# Nanobody variants against Flavobacterium psychrophilum GMP synthase

The target was the ATP-PPase domain of glutamine-hydrolyzing GMP synthase from Flavobacterium psychrophilum.

Target sequence: FTPNAFVSDMVAELKEKLQDDKVVLGLSGGVDSTVAAVLLHQAIGKNLYCIFVNNGLLRKNEFQSVLDQYKGMGLNVKGVDAGDRFLSELAGISDPETKRKTIGRVFIEVFDDESKIIENVKWLAQGTIYPDVIESVSVKGPSATIKSHHNVGGLPDYMKLQIVEPLRMLFKDEVRRVGATLGIDAELLGR

Starting nanobody, numbered sequentially along the chain: QLQLQESGPGLVKPSETLSLTCTVSGGSIRSYLYLWGWIRQPPGKGLEWIGDIHFSGVTDYNPSLENRVTISVDTSKNQFSLKLSSVTAADTAVYYCARLGLPRIGEIAVDVRGQGTLVTVSS

Predicted complex (target, then binder):
């Protein structure tokens, strides 16, 4: 595994696959989504639309600091401070599992609302890495539907998008090495 | 333009191993963003996903077939292959190789497909 060759090959393949299509990506402030964003930015530039949601896990000055770093990298990023919305939805909930599900749901709703503002978005990019893939139950079963096109009614609009996962076959240490090759600040890579 | 072509015997005896090769032309099998898969269509039935492989060698198989299926890739020849062991008449189908998009839950997205090859299992 050579990070420089991976970056060169991945950017070329992303350019070919995505062309002039618009892509939306959820930034978390973590290393995986950050590396995915920088790779995609090198491939498609301003056609990458990043949404950075504060879900209450980051301190307020940390959210703004990370948002400023993303903008300083040239990313087309919109910060969404949804802390009040998360607090409101969590009010009165004491069960840890119910809290976790509520946090996940509210994040999806915020991301879906913000992605709808972007006209003619065709792709959802994700910072999925290989440990995420192998830890999940198989996403394909014996009755899996084989499709040439996606059009599934009833899903959130962002789930109707086509998927691109540049880091899907990488381990965390490989992602960090790619990030270093891309010149991403060590503070962001350490998150 | 990317093209996929299946090759292999059209007739296989029961209990033997079905073996097919897919040759990729007009593009490289070394893709970070796509998977290489096998699907089949038994007579009068819908399409069934058999399994797929990333050029790195990582595989995923249909659970109903996983005990009998092996998919492999040879990047030097720009080819990937299917072996299905212990075949019966139920394995008679048109077999397709395909370039697949990365999966969503419950879905297999076919990007490019070969023309298909009929394999008949008969004594």
């Amino acid at each position: 595994f050579t990070p420089n060759a991976f970056v060169s090959d991945m950017v070329a393949e992303l350019k070919e696959k995505l062309q002039d299509d618009k892509v939306v990506l959820g930034l978390s402030g973590g290393v995986d989504s950050t590396v995915a964003a920088v790779l995609l930015h090198q491939a498609i530039g301003k056609n990458l639309y990043c949404i950075f949601v504060n879900n209450g896990l980051l301190r307020k000055n940390e959210f703004q600091s990370v948002l400023d770093q993303y903008k300083g990298m040239g990313l087309n990023v919109k910060g969404v401070d949804a802390g009040d919305r998360f607090l409101s939805e969590l009010a009165g909930i004491s069960d840890p599992e119910t809290k976790r599900k509520t946090i996940g749901r509210v994040f999806i709703e915020v991301f879906d609302d913000e992605s709808k503002i972007i006209e003619n978005v065709k792709w959802l990019a994700q910072g999925t890495i290989y440990p995420d893939v192998i830890e999940s139950v198989s996403v394909k079963g014996p009755s899996a539907t084989i499709k040439s096109h996606h059009n599934v009614g009833g899903l959130p609009d962002y789930m109707k998008l086509q998927i691109v996962e540049p880091l899907r076959m990488l381990f965390k240490d490989e992602v960090r090495r790619v990030g270093a090759t891309l010149g991403i600040d060590a503070e962001l890579l350490g998150r | 333009q990317l093209q996929l072509q299946e090759s292999g015997p059209g007739l296989v005896k029961p209990s033997e191993t079905l073996s097919l090769t897919c040759t990729v032309s007009g593009g490289s099998i070394r893709s970070y963003l796509y998977l290489w898969g096998w699907i089949r269509q038994p007579p009068g039935k819908g399409l069934e996903w058999i399994g797929d492989i990333h050029f790195s060698g990582v595989t995923d198989y249909n659970p109903s077939l996983e005990n009998r299926v092996t998919i492999s890739v040879d990047t030097s020849k720009n080819q990937f292959s299917l072996k299905l062991s212990s075949v019966t008449a139920a394995d008679t189908a048109v077999y397709y190789c395909a370039r697949l998009g990365l999966p969503r839950i419950g879905e297999i997205a076919v990007d490019v497909r070969g023309q298909g090859t009929l394999v008949t299992v008969s004594s």

All structures and binding changes described here were computed, not measured.

## R104→F

The R104→F design was predicted to perform worse against the target than the starting nanobody. In CDR3, R104 had hydrogen-bonded to the backbone of target L161 and rested against I163. Phenylalanine's side chain cannot donate that bond, a possible cause, but the variant could not be placed reliably on the target. The edit was dropped.

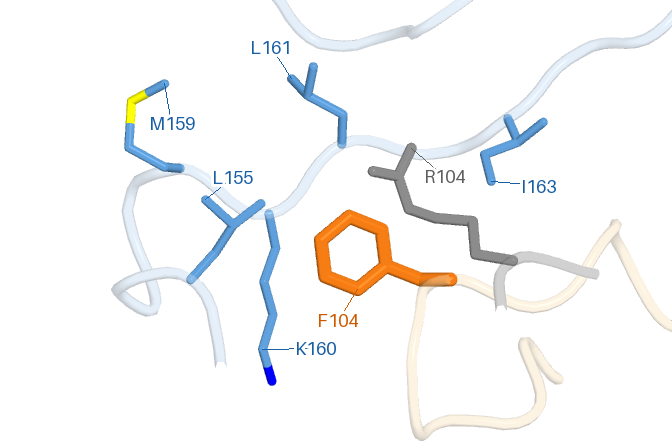
R104→F is overlaid near target K160, L161 and I163, with the old side chain gray, the new one orange and target residues blue. Each close-up shows one of several predicted models, with close polar atoms joined by dashes; a bond that most other predictions lack is treated as absent in the text.

## S31→R/Y32→P/I108→K

The modelled interaction of S31→R/Y32→P/I108→K lost strength against the starting design. In CDR1, S31 had hydrogen-bonded to target E13, and Y32 had covered target F6, D9 and M10. In CDR3, I108 had paired its backbone with target T145 and K147. Proline removes both an aromatic surface and a backbone NH, but without a dependable pose the loss could not be assigned to one edit. The starting design was retained.

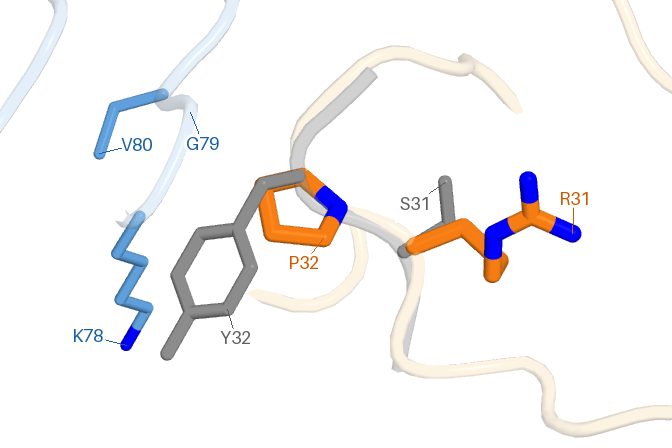
Y32→P and S31→R are overlaid beside target K78, G79 and V80.

## P103→D

Carrying P103→D, the binder was slightly improved in predicted binding and became the best design so far. The CDR3 proline had touched target V139, K140 and R168, whereas aspartate lay against H150 in a shifted pose. Binder R104 gained a hydrogen bond to the target K160 backbone and exchanged its contact with I163 for Q162. The small gain may have reflected this repositioning more than the new charge.

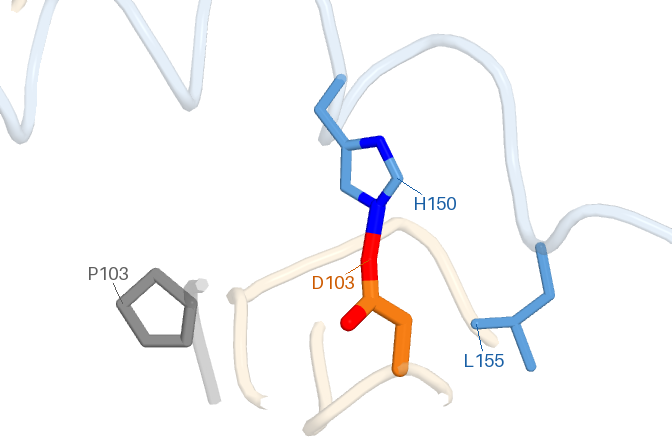
P103→D is overlaid near target H150 and L155.

## D103→G

The D103→G form was predicted to perform on a par with the best design so far. Glycine gave up target H150 and only grazed I163. As the pose moved, binder R104 lost its new contacts, while framework I39 and L47 met target I146. These changes may have offset each other, suggesting that the aspartate side chain was dispensable. D103 nevertheless stayed.

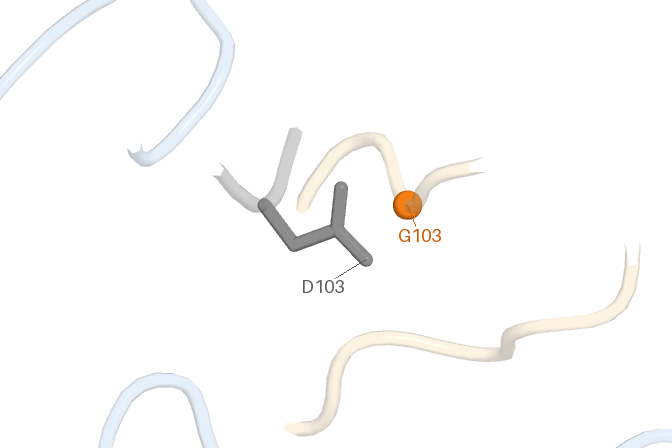
D103→G is overlaid, with no target residue near enough to draw.

## S31→R/V58→I

The computed interaction of S31→R/V58→I gained greatly in strength over the best design so far. Where serine had hydrogen-bonded to target E13, binder R31 lay along it and formed a salt bridge with E16 on the same helix. In CDR2, V58 had scarcely reached target Y130, whereas the larger isoleucine contacted both Y130 and M169. Binder R30 also gained a salt bridge with target D9. Charge pairing and fuller hydrophobic packing were both plausible contributors, and the two edits were carried forward together.

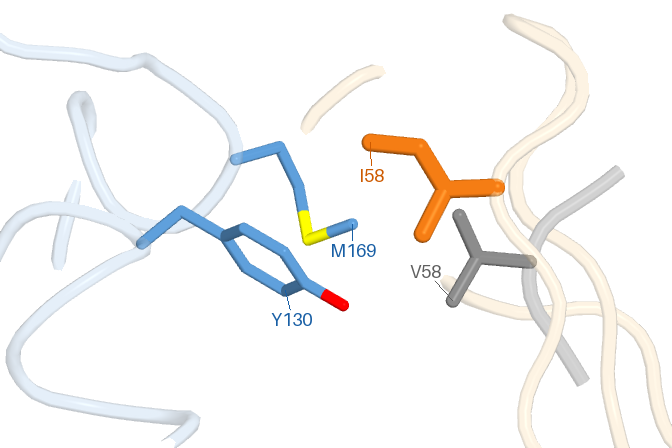
V58→I is shown with target Y130 and M169.

## D103→P/I108→K

With D103→P/I108→K, predicted binding was impaired relative to the best design so far. Both CDR3 positions had been making only marginal contacts. In a shifted pose, binder P103 met target H150 and made a backbone hydrogen bond with I163, while binder K108 touched target A144 and paired with the T145 and K147 backbones. Elsewhere, binder R30 lost its salt bridge with target D9, and binder L35 left target M169. This mix of gains and losses did not clearly explain the decline, and the pair was discarded.

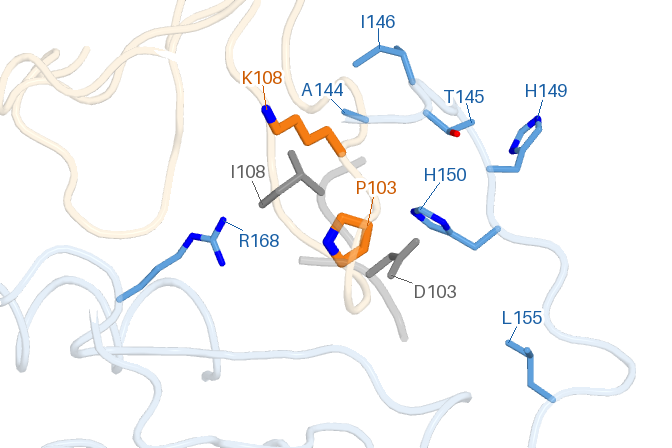
D103→P/I108→K is shown among target residues including A144, T145 and H150.

## L35→W/S56→R/I108→K

The L35→W/S56→R/I108→K design performed better in the model than the best design so far. In CDR1, tryptophan extended leucine's contact with target M169 to include R168. In CDR2, S56 had lacked a stable partner, but arginine touched target F1, hydrogen-bonded to the M169 backbone and formed a salt bridge with E174. Binder K108 made no lasting contact. The contacts pointed to positions 35 and 56, although this design isolated neither. All three edits were kept.

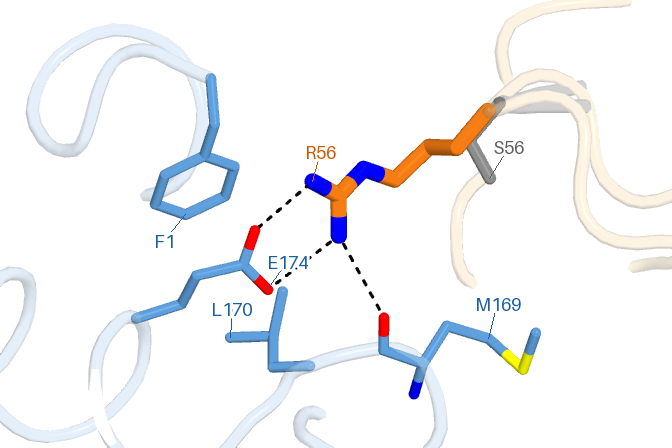
S56→R is shown with target F1, M169, L170 and E174.

## I58→M

The interaction of the I58→M variant was predicted to gain strength over the best design so far. Methionine preserved isoleucine's contacts with target Y130 and M169 and added F171. Its longer, flexible, unbranched chain probably reached more of this hydrophobic patch, consistent with the progression from valine through isoleucine. M58 was carried forward.

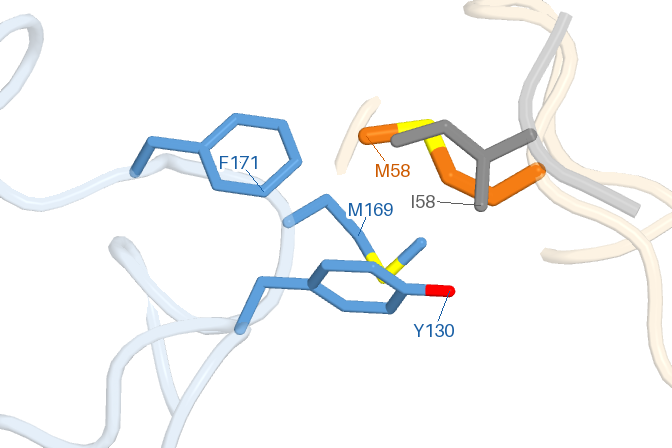
I58→M is shown with target Y130, M169 and F171.

## L33→Y

Carrying L33→Y, the binder was severely impaired in computed binding relative to the best design so far. The CDR1 leucine had nestled against target M10, E13 and V164. Tyrosine kept V164 and the backbone hydrogen bond to E13, but left M10 for K17 and E165, bonding to the latter's backbone. The pose shifted, separating binder Y34 from target K17 and binder M58 from target F171. The ring was probably too bulky for the leucine site, and L33 was retained.

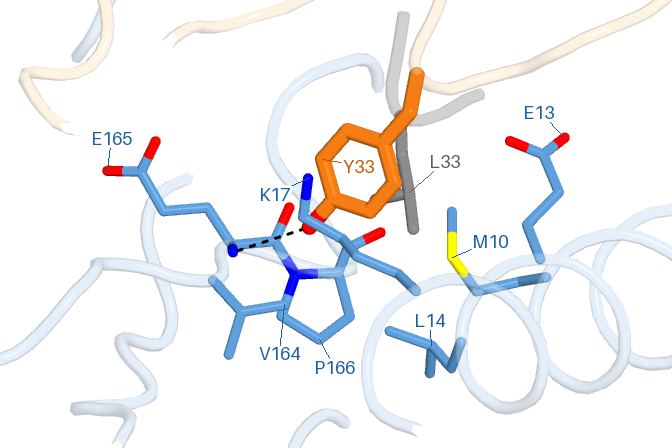
L33→Y is shown among target residues including M10, E13, K17, V164 and E165.

## G106→W/E107→V

The G106→W/E107→V form was expected to perform worse than the best design so far. In CDR3, G106 had only brushed target I163 and R168, and binder E107 had no consistent partner. Tryptophan reached target Q126 and valine met T145 and H149, but binder R56 and R104 lost target F1 and Q162, respectively. Losing glycine's flexibility or placing hydrophobic groups against polar residues may have outweighed the added contact. Neither edit was kept.

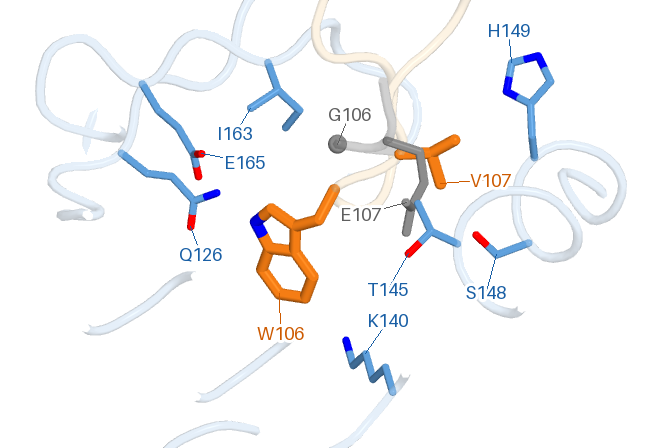
G106→W/E107→V is shown near target Q126, T145 and H149.

## R104→E

The modelled interaction of R104→E kept roughly the strength of the best design so far. Arginine had bonded to the target K160 backbone and leaned on Q162. In a shifted pose, glutamate hydrogen-bonded to target Q162 and touched V152. Together with the earlier phenylalanine result, this suggested that hydrogen bonding mattered more here than the sign of the charge. R104 remained.

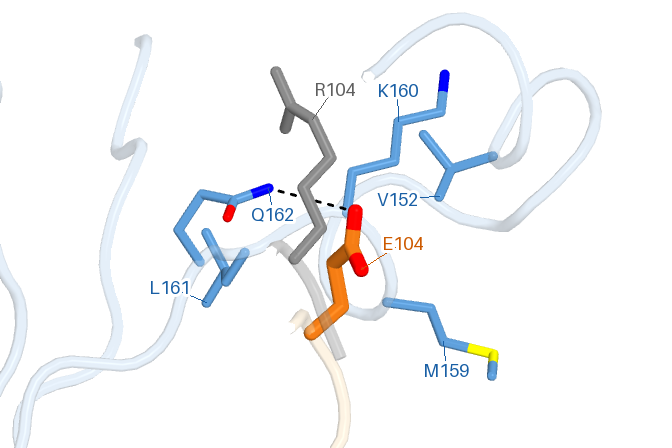
R104→E is shown near target V152, K160 and Q162.

## D60→S

With D60→S, predicted binding was essentially unchanged from the best design so far. In the starting nanobody, this CDR2 aspartate had formed a salt bridge with target K140, but it no longer held a stable contact, and serine made none either. Its disengagement probably explained the tolerance. D60 was left in place.

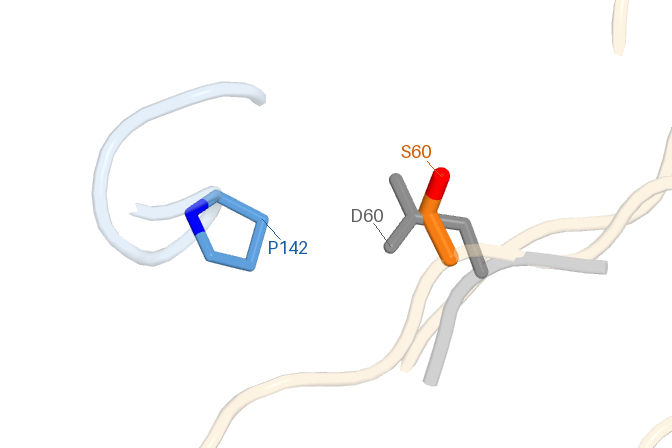
D60→S is shown with target P142.

## R56→L/L102→N/D103→M

The R56→L/L102→N/D103→M design was predicted to perform far worse than the best design so far. Leucine lost arginine's bonds to target E174 and M169 and merely skimmed the latter. Asparagine traded packing against target E165 and R168 for hydrogen bonds to K17 and Q162, while binder position 103 stayed peripheral. The pose moved, and binder W35 and M58 lost target M169 and F171, respectively. Disruption around that patch was a likely cause, though no single edit could be blamed. All three were dropped.

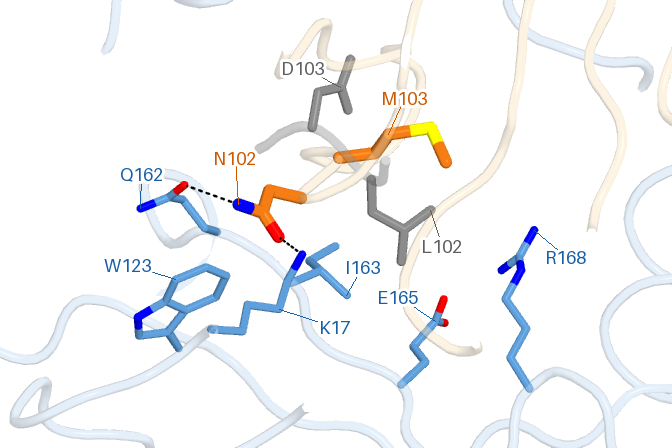
L102→N and D103→M are shown near target K17, W123, Q162 and I163.

## R56→M

The computed interaction of R56→M lost strength against the best design so far. Methionine still touched target F1 but made neither the E174 salt bridge nor the hydrogen bond to the M169 backbone. Binder M58 also lost target F171. A long side chain alone thus appeared insufficient without arginine's charged, hydrogen-bonding tip, and R56 was retained.

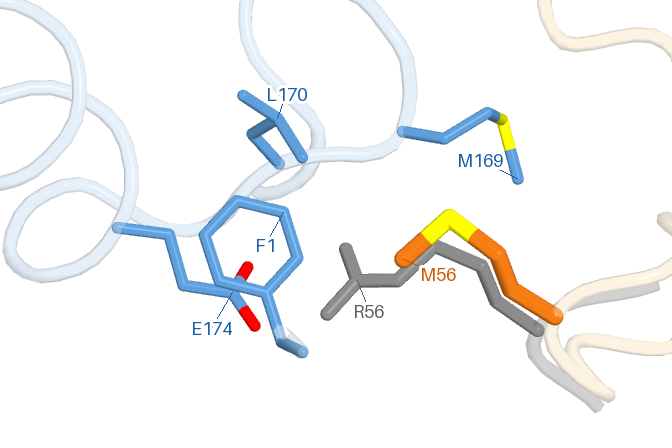
R56→M is shown with target F1, M169, L170 and E174.

## S31→R/L35→W/S56→R/V58→M/P103→D/I108→K

The best design overall, reached with I58→M, carried these six edits and was predicted to bind far better than the starting nanobody, with a confidently modelled interface.

Final sequence: QLQLQESGPGLVKPSETLSLTCTVSGGSIRRYLYWWGWIRQPPGKGLEWIGDIHFRGMTDYNPSLENRVTISVDTSKNQFSLKLSSVTAADTAVYYCARLGLDRIGEKAVDVRGQGTLVTVSS

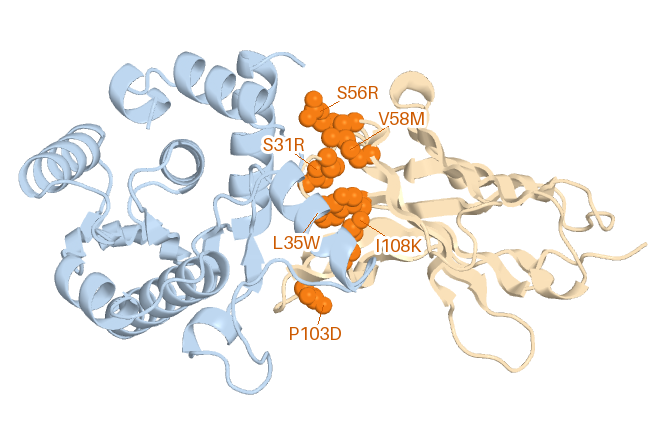
The whole complex shows the target in pale blue and the binder in pale orange, with side chains that differ from the start as orange spheres.

The predictions favored an interface carried mainly by CDR1 and CDR2. Along the target helix from F6 to K17, the preferred binder placed arginine at 31 against the acidic residues, tyrosine at 32 for packing, a compact leucine at 33 and a hydrogen-bonding tyrosine at 34. Around target M169, it combined a broad aromatic at 35, arginine at 56 to pair with target E174, and a flexible hydrophobic methionine at 58 to reach target Y130 and F171. Single edits supported the choices at 33, 56 and 58, whereas 31, 32 and 35 changed only in combinations and 34 was never varied.

In CDR3, the favored design kept leucine at 102 against target E165 and R168, with a hydrogen-bonding side chain at 104, where either charge was tolerated. Binder positions 60 and 103 also allowed some variation. The predictions argued against a bulky ring at 33, hydrophobic replacements at 56 or 104, and extra CDR3 contacts gained at the expense of those made by CDR1 and CDR2.